Side-chain substitutions in a minibinder against an Acinetobacter baumannii zinc ribbon protein

The target was a zinc ribbon domain-containing protein from Acinetobacter baumannii, and the sequence used may represent one domain of it.

Target sequence: MAVFFAVVGKIAGPSKPEKVASSQETTQDASVTSEPTKKENWINHVSKDEMRGTETRATRTISTNEADFEFPYNGGSNLVLTVRKGNGGTDLILNITKGQFICSSFDGCKVNFKFDSGKIQTVTMVGSDTHDTDILFVESEKTTKMLIQKLKESKKLIIEPSFFQEGTKQFTFDVEGFQEP

The site lay across several of the target's β-strands and their neighboring loops, a surface that mixed hydrophobic, polar and charged side chains. The starting design was a 69-residue minibinder with four strands and a helix.

Starting binder sequence: MKSFEIELNGKKYLALVDKEGDSYHILIFLVEGGEATFLFASEIPEDELSEDFEEMYEQIKEIIEEYLQ

Predicted structure:
Amino acid sequence: MAVFFAVVGKIAGPSKPEKVASSQETTQDASVTSEPTKKENWINHVSKDEMRGTETRATRTISTNEADFEFPYNGGSNLVLTVRKGNGGTDLILNITKGQFICSSFDGCKVNFKFDSGKIQTVTMVGSDTHDTDILFVESEKTTKMLIQKLKESKKLIIEPSFFQEGTKQFTFDVEGFQEP
Amino acid sequence: MKSFEIELNGKKYLALVDKEGDSYHILIFLVEGGEATFLFASEIPEDELSEDFEEMYEQIKEIIEEYLQ
């Protein structure tokens, strides 16, 4: 297997070196808390279809915590948040790494979102056309646009979906640094 | 999107695998204390990564092992 080495993670180790060694330290320690480490909450990707002249842009972040599910989904589960812009518009997508979202064809899947210390917003989501139980899409373009604007303005997001036989679980995201793809 | 939990040398890794066009886009996270930290991304042509779940798992495990060298 040929694997191209694209080391994308440029997040250095601890942001606060403790050693007293250089003349640069005196100025920066006294008045500046600058960090050599950059926090990368969002992982960007561009996929191109050169034959059709189309392009998909996506940005993705993963929850900072895991939810605990029972067998067979035990061992920790993460929620993944994706904003994807393609030829047909923009989607806001949730994936769960272990577990099954519960979604009703009558009521849709109601998922709670809370940005920073703001009010809880109940978002209507829908499953895929192929009935996969580990993916949800925000149903309406209007709601997608509103959520994208909130992501631009926020540092923290809590998302609370419902899961088959597991009730609701809360997933926290560091959303600072979001840029619309 | 497929996800794989891979344990190597007592550490837990999470791989997220999406097929986009003619390629797989793979994200690798280190999971410690329930917290996921992004390590690297890889892009692999679709004919170079098996669609078989067990074979794909072993290939991704090899990718992570190579990164850790």
């Amino acid at each position: 297997m040929a694997v191209f080495f694209a080391v994308v993670g440029k997040i250095a180790g601890p942001s606060k070196p403790e050693k007293v060694a250089s003349s640069q330290e005196t100025t920066q320690d006294a008045s500046v808390t600058s960090e050599p480490t950059k926090k990368e909450n969002w992982i960007n990707h561009v996929s191109k279809d050169e034959m059709r002249g189309t392009e998909t842009r996506a940005t993705r972040t993963i929850s900072t915590n895991e939810a605990d599910f029972e067998f067979p989904y035990n061992g920790g589960s993460n929620l993944v948040l994706t904003v994807r812009k393609g030829n047909g518009g923009t989607d806001l997508i949730l994936n769960i790494t272990k577990g099954q979202f519960i979604c009703s064809s009558f009521d849709g899947c109601k998922v709670n979102f809370k940005f920073d210390s703001g009010k809880i917003q109940t978002v209507t989501m829908v499953g895929s056309d192929t009935h996969d139980t580990d993916i949800l899409f925000v149903e309406s373009e209007k709601t997608t646009k509103m959520l994208i604007q909130k992501l631009k303005e926020s540092k923290k997001l809590i998302i609370e979906p419902s899961f088959f036989q597991e009730g609701t679980k809360q997933f926290t995201f560091d959303v600072e640094g979001f840029q619309e793809p | 999107m497929k996800s794989f939990e891979i344990e190597l040398n007592g550490k837990k890794y999470l791989a997220l695998v999406d097929k986009e066009g003619d390629s797989y886009h793979i994200l690798i996270f280190l999971v410690e204390g329930g917290e996921a930290t992004f390590l690297f991304a890889s892009e692999i042509p679709e004919d170079e990564l098996s669609e078989d779940f067990e074979e794909m798992y072993e290939q991704i495990k090899e990718i992570i092992e190579e990164y850790l060298q």

All structures and binding effects described here were computed, and would need to be confirmed by experiment. Each variant was made from the best design so far, called the incumbent, and was compared with it.

The first variant carried L14→T in the binder's second strand, where the leucine rested against target N78 and T97. Binding was predicted to deteriorate. The threonine made no steady contact with the target, and the binder shifted its pose. Although asparagine and threonine are polar, their carbon atoms offer a surface that a leucine can cover, and the shorter, β-branched replacement probably could not reach it. The starting design remained the incumbent.

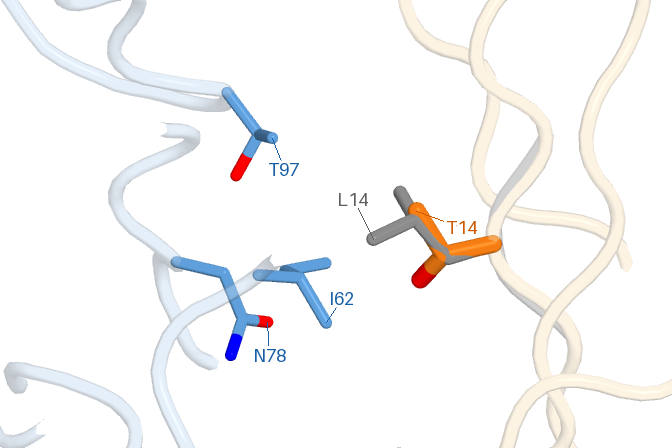
L14→T near target I62, N78 and T97, with the old side chain in gray, the new one in orange and target residues in blue. The close-ups each come from a single predicted structure, whose polar contacts are dashed; the text follows the consensus of the predictions, so the two can differ.

In the binder's fourth strand, F38 lay against target I43, an aromatic ring on an aliphatic side chain. The substitution F38→W gave what was likely a poorer binder than the incumbent, and it was not kept. The tryptophan still met I43, but the pose moved. Keeping the contact was evidently not enough, perhaps because the larger indole could be accommodated only by displacing the binder.

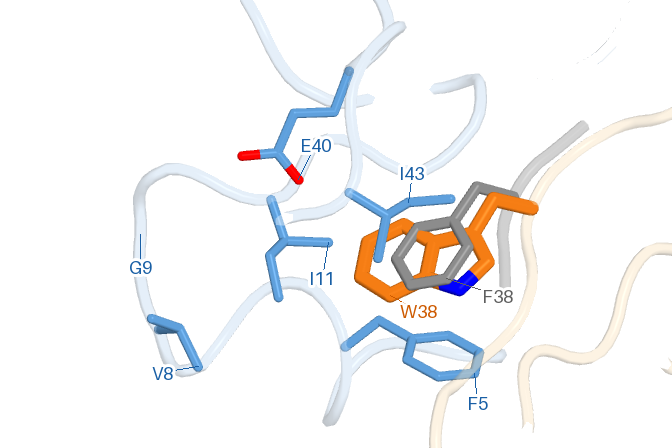
F38→W with target I43, E40 and I11 among the surrounding residues.

The substitution E66→Y fell in the binder's helix, at a glutamate with no steady target contact. This variant's predicted engagement with the target remained about the same. The pose shifted, but the tyrosine found no lasting partner either, which suggested that exchanging a charge for a ring mattered little at this position. The incumbent was unchanged.

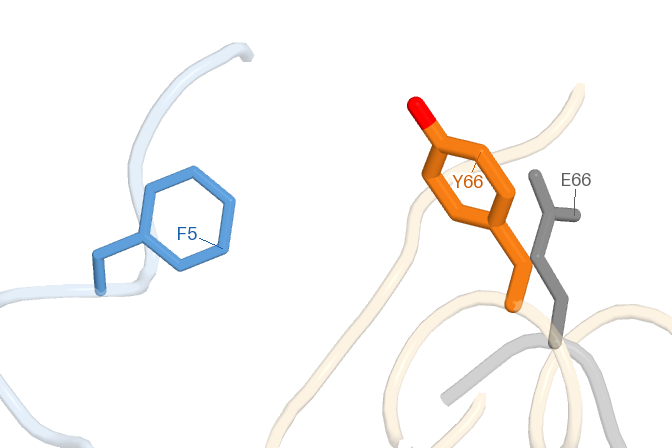
Binder E66→Y, shown with target F5.

The next variant returned to binder F38, the ring against target I43, with F38→T. Predicted binding deteriorated sharply, and the variant was discarded. It could not be placed on the target with confidence, so no new contacts could be assigned. Threonine is much smaller than phenylalanine and partly polar, and it probably left too little hydrophobic surface to cover the isoleucine.

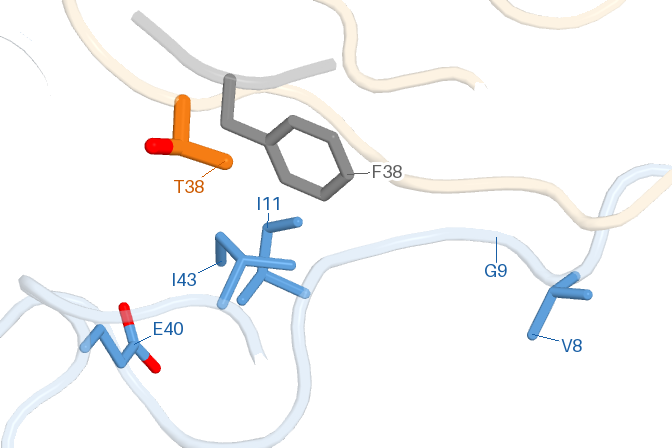
F38→T beside target I43, E40, V8 and I11.

With F38→K, the same ring on target I43 was exchanged for a long, flexible, positively charged side chain. The result was likely a far poorer binder than the incumbent and was also dropped. Again no reliable binding arrangement emerged. Lysine has length but lacks a broad nonpolar face, and its charge is costly to bury. Taken together, the three replacements suggested that this position needed a hydrophobic group close to the size of phenylalanine.

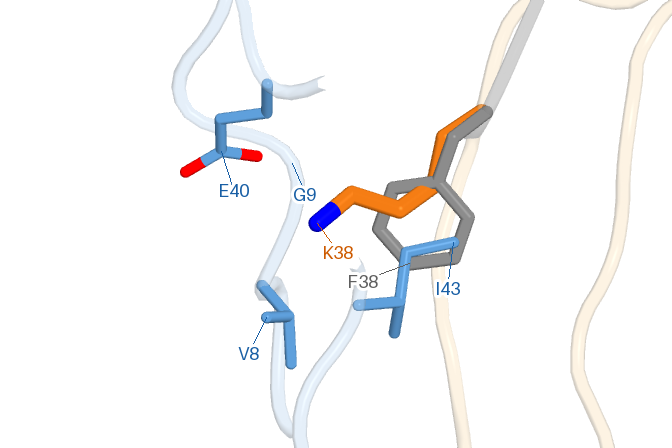
F38→K, with the variant overlaid on the earlier design's pose near target I43, E40 and V8.

Binder L16, in the second strand, made a hydrophobic contact with target V80. In the L16→N variant, predicted engagement with the target faded severely, and the leucine was retained. The asparagine variant had no well-defined position on the target. Because the two side chains are broadly similar in shape, polarity was the likely cause: an amide pressed against valine gives up hydrogen bonds to water and receives none in return.

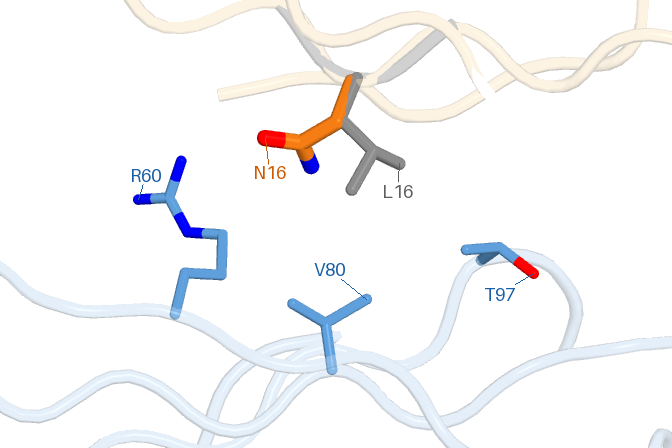
L16→N, with the variant overlaid on the earlier design's pose near target V80, R60 and T97.

Q59, in the binder's helix, had no steady contact with the target. After Q59→F, binding was predicted to improve, and this variant became the incumbent. The pose shifted, yet the phenylalanine formed no persistent target contact of its own. The contacts therefore did not explain the gain, although an indirect effect on the seating of the helix was possible.

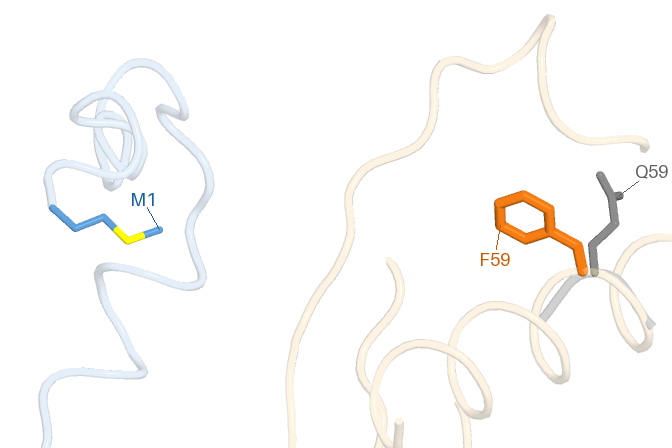
Binder Q59→F, shown with target M1.

F38→W was then made in the design containing F59, where binder F38 still leaned on target I43. It was likely a poorer binder than the new incumbent and was set aside. This time the tryptophan reached target G13 as well as I43, and the pose again moved. The added contact brought no net benefit, and the same result in two backgrounds strengthened the inference that the indole was too bulky.

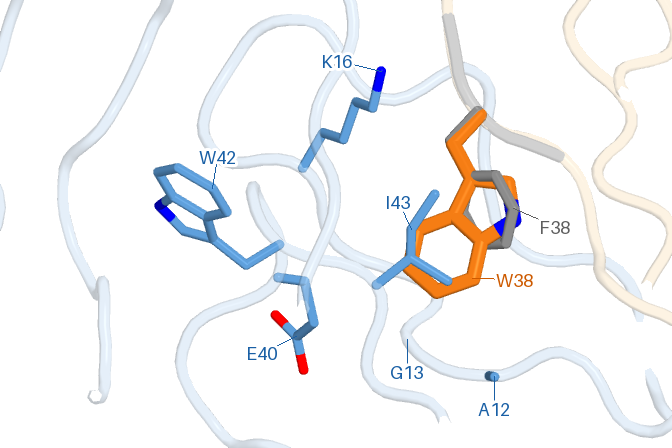
F38→W, with the old binder overlaid on the new pose near target I43, G13, A12 and W42.

In the binder's first strand, E5 formed a salt bridge with target K98. The substitution E5→D kept the charge while shortening the side chain by one methylene group. The variant's engagement with the target likely weakened, so the glutamate stayed. Aspartate preserved the salt bridge, but the pose shifted and binder L14 lost its contact with target T97. The shorter side chain may have held on to the lysine at the expense of nearby packing.

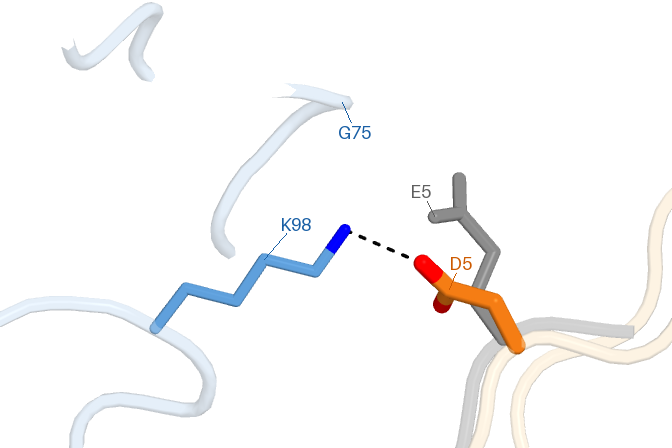
E5→D near target K98 and G75.

The following variant combined E20→Y, H25→Q and E43→Y, in the binder's second, third and fourth strands. In the incumbent, E20 hydrogen-bonded to target H45 and lay against S47, H25 rested on H45, and E43 only grazed H45 and V46. Predicted binding improved, and all three substitutions were carried forward. In the shifted pose, binder Y20 covered target H45 and A58 and made a backbone hydrogen bond with S47. Binder Y43 also settled against H45, while Q25 merely brushed H45 and R60. Aromatic rings pack well against histidine, so the tyrosines offered a plausible explanation, but no single substitution could be given the credit.

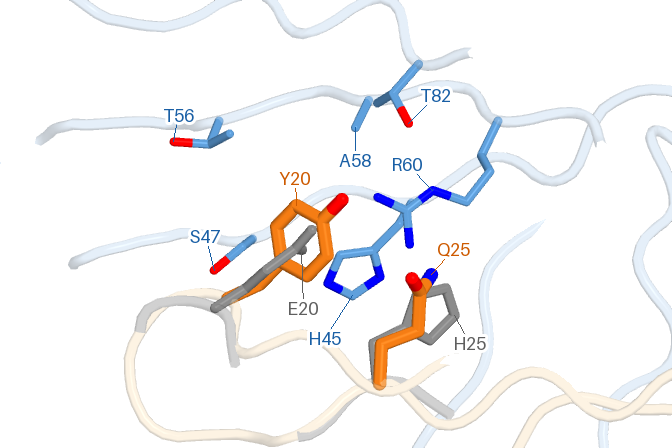
E20→Y and H25→Q, with the old binder overlaid on the new pose near target H45, S47, A58 and R60.

Another combination joined L14→H with E35→I and Y43→Q, the latter two in the fourth strand. Binder L14 had contacted target N78 and T97, E35 had lightly touched T64, and Y43 had lain on H45. This was likely a far poorer binder than the incumbent, and none of the substitutions was kept. No dependable model of the complex was obtained. Replacing two packing residues with more polar ones could account for the loss, in keeping with the earlier threonine at position 14, but the three effects could not be separated.

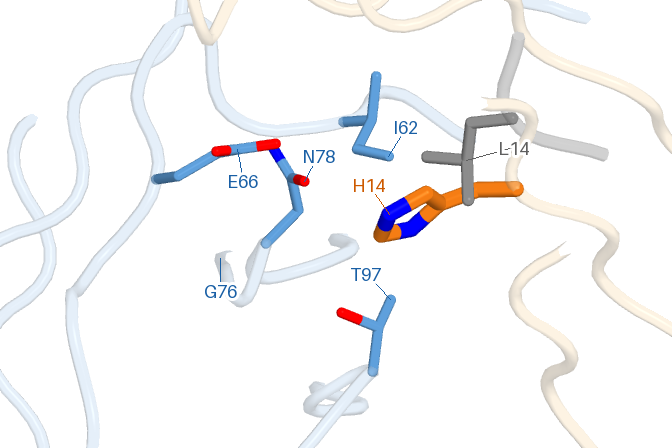
L14→H near target N78, T97, I62 and E66.

Y20→T was made together with P45→Y in the fourth strand and Y67→E in the helix. Binder Y20 had covered target H45 and A58 and made a backbone hydrogen bond with S47, whereas P45 and Y67 had only skimmed target G9 and K19, respectively. Predicted engagement fell steeply, and the incumbent stood.

The threonine kept the backbone bond and lay against S47, but no longer reached H45 or A58. Neither Y45 nor E67 held a steady contact. As the pose moved, binder D18 came to rest on target R60, and binder Q25 lay against H45 and hydrogen-bonded to R60, yet these gains did not compensate. Loss of the ring at position 20 was a reasonable suspect, though the other substitutions may have contributed.

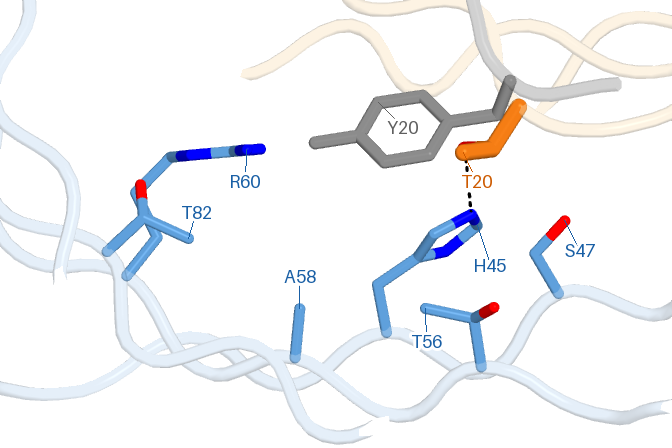
Y20→T near target H45, S47, A58 and R60.

Binder Q25 made only glancing contact with target H45 and R60. After Q25→F, binding was predicted to deteriorate greatly, and the glutamine was retained. The variant adopted no convincing pose. Histidine and glutamine had both been accommodated here, and both can form hydrogen bonds. A larger, wholly nonpolar ring may have crowded a space already flanked by the binder's tyrosines and the target's arginine.

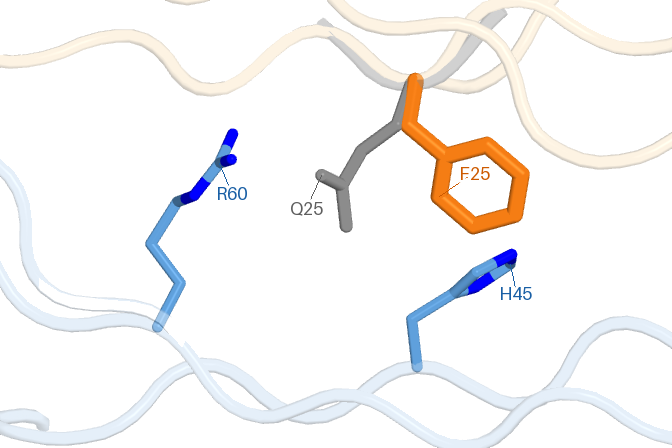
Q25→F, with the variant overlaid on the earlier design's pose near target H45 and R60.

A41, in the binder's fourth strand, had no steady partner on the target. A41→D gave what was likely a poorer binder than the incumbent and was not adopted. The aspartate just reached target A21 and I43, and the pose shifted so that binder Q25 lay against target H45 and binder Y43 hydrogen-bonded to it. Those additions may have been outweighed by placing a carboxylate beside nonpolar residues. Aspartate is also generally unfavorable in β-strands.

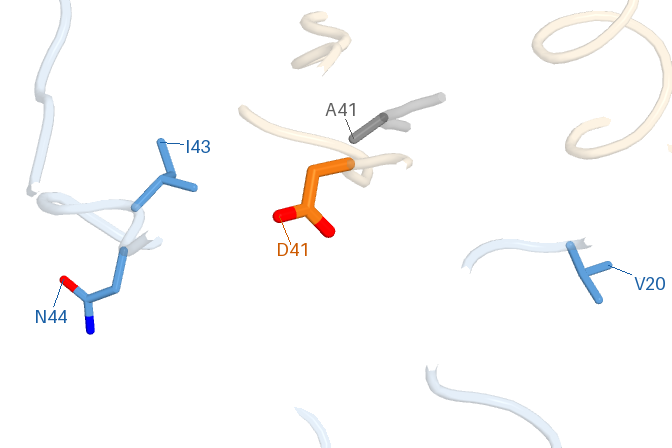
A41→D near target V20, I43 and N44.

The substitution V31→I added one carbon to a third-strand residue of the binder that lightly touched target E66. The variant's engagement with the target likely intensified, and it became the incumbent. The pose shifted, and the isoleucine brushed target N78 as well as E66. It kept the β-branching that suits a strand while reaching a little farther, although such light contacts explained the gain only in part.

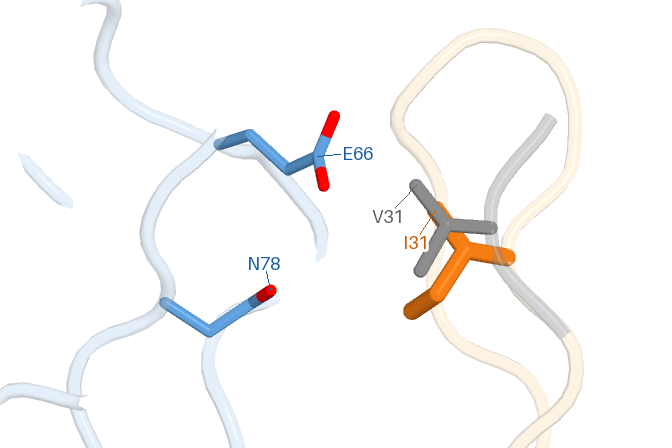
V31→I near target E66 and N78.

M1→A, at the binder's amino terminus, was combined with E54→T and I63→F in the helix. Binder M1 had lain across target V80 and N95, E54 had no steady contact, and I63 had rested on target P17. Predicted binding deteriorated markedly, and the variant was rejected. Its placement on the target was too uncertain to assign contacts. Alanine may have uncovered V80, or phenylalanine may have been too large beside P17, but the combined result could not identify the cause.

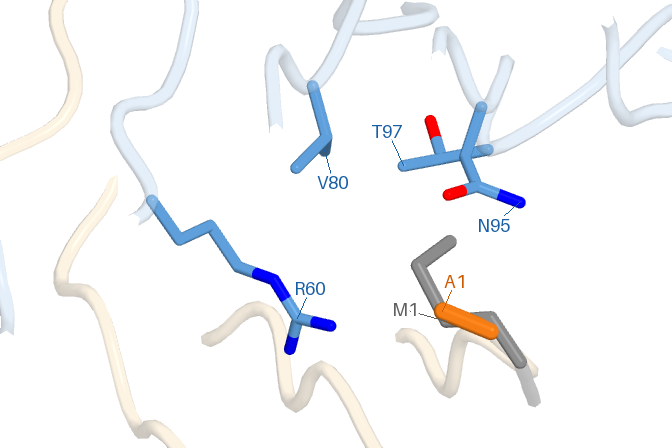
Binder M1→A near target V80, N95, R60 and T97.

The best design overall was thus the incumbent established by V31→I, which also carried Q59→F, E20→Y, H25→Q and E43→Y. It was predicted to bind far better than the starting design, and its interface was modelled with confidence.

Final binder sequence: MKSFEIELNGKKYLALVDKYGDSYQILIFLIEGGEATFLFASYIPEDELSEDFEEMYEFIKEIIEEYLQ

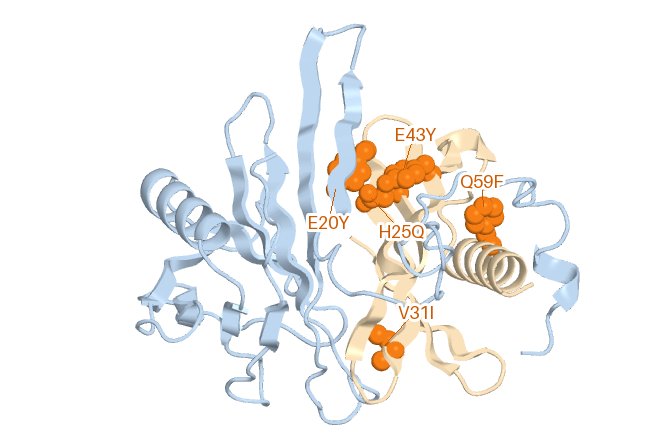
The final complex, with the target in pale blue, the binder in pale orange and the side chains that differ from the start as orange spheres.

The predictions favored a binder that covered this site with hydrophobic side chains of well-matched size. Single substitutions supported phenylalanine at binder position 38 against target I43, leucine at 16 against V80, and leucine at 14 against N78 and T97. In the final model, binder L27, F29 and A36 extended that surface over target I43 and I62, and binder M1 lay on V80 and N95. Around target H45, the favored arrangement was tyrosine at positions 20 and 43 with glutamine at 25, a set supported as a group. Isoleucine was preferred at 31, as was phenylalanine at 59, the latter without a direct contact to explain it.

Polar contacts complemented this packing. Binder E5, K12 and D18 formed salt bridges with target K98, E66 and R60, respectively, and the full length of glutamate was preferred at position 5. Binder S3 hydrogen-bonded to the backbone of target T97, and the backbones of binder G34 and A41 paired with those of target E66 and V20. The binder's helix added contacts from E58, I63 and Y67 to target V7, P17 and K19. The predictions argued against polar replacements at 14, 16 and 38, tryptophan at 38, phenylalanine at 25 and aspartate at 41, and they did not reward added contacts that came with a poorer overall fit.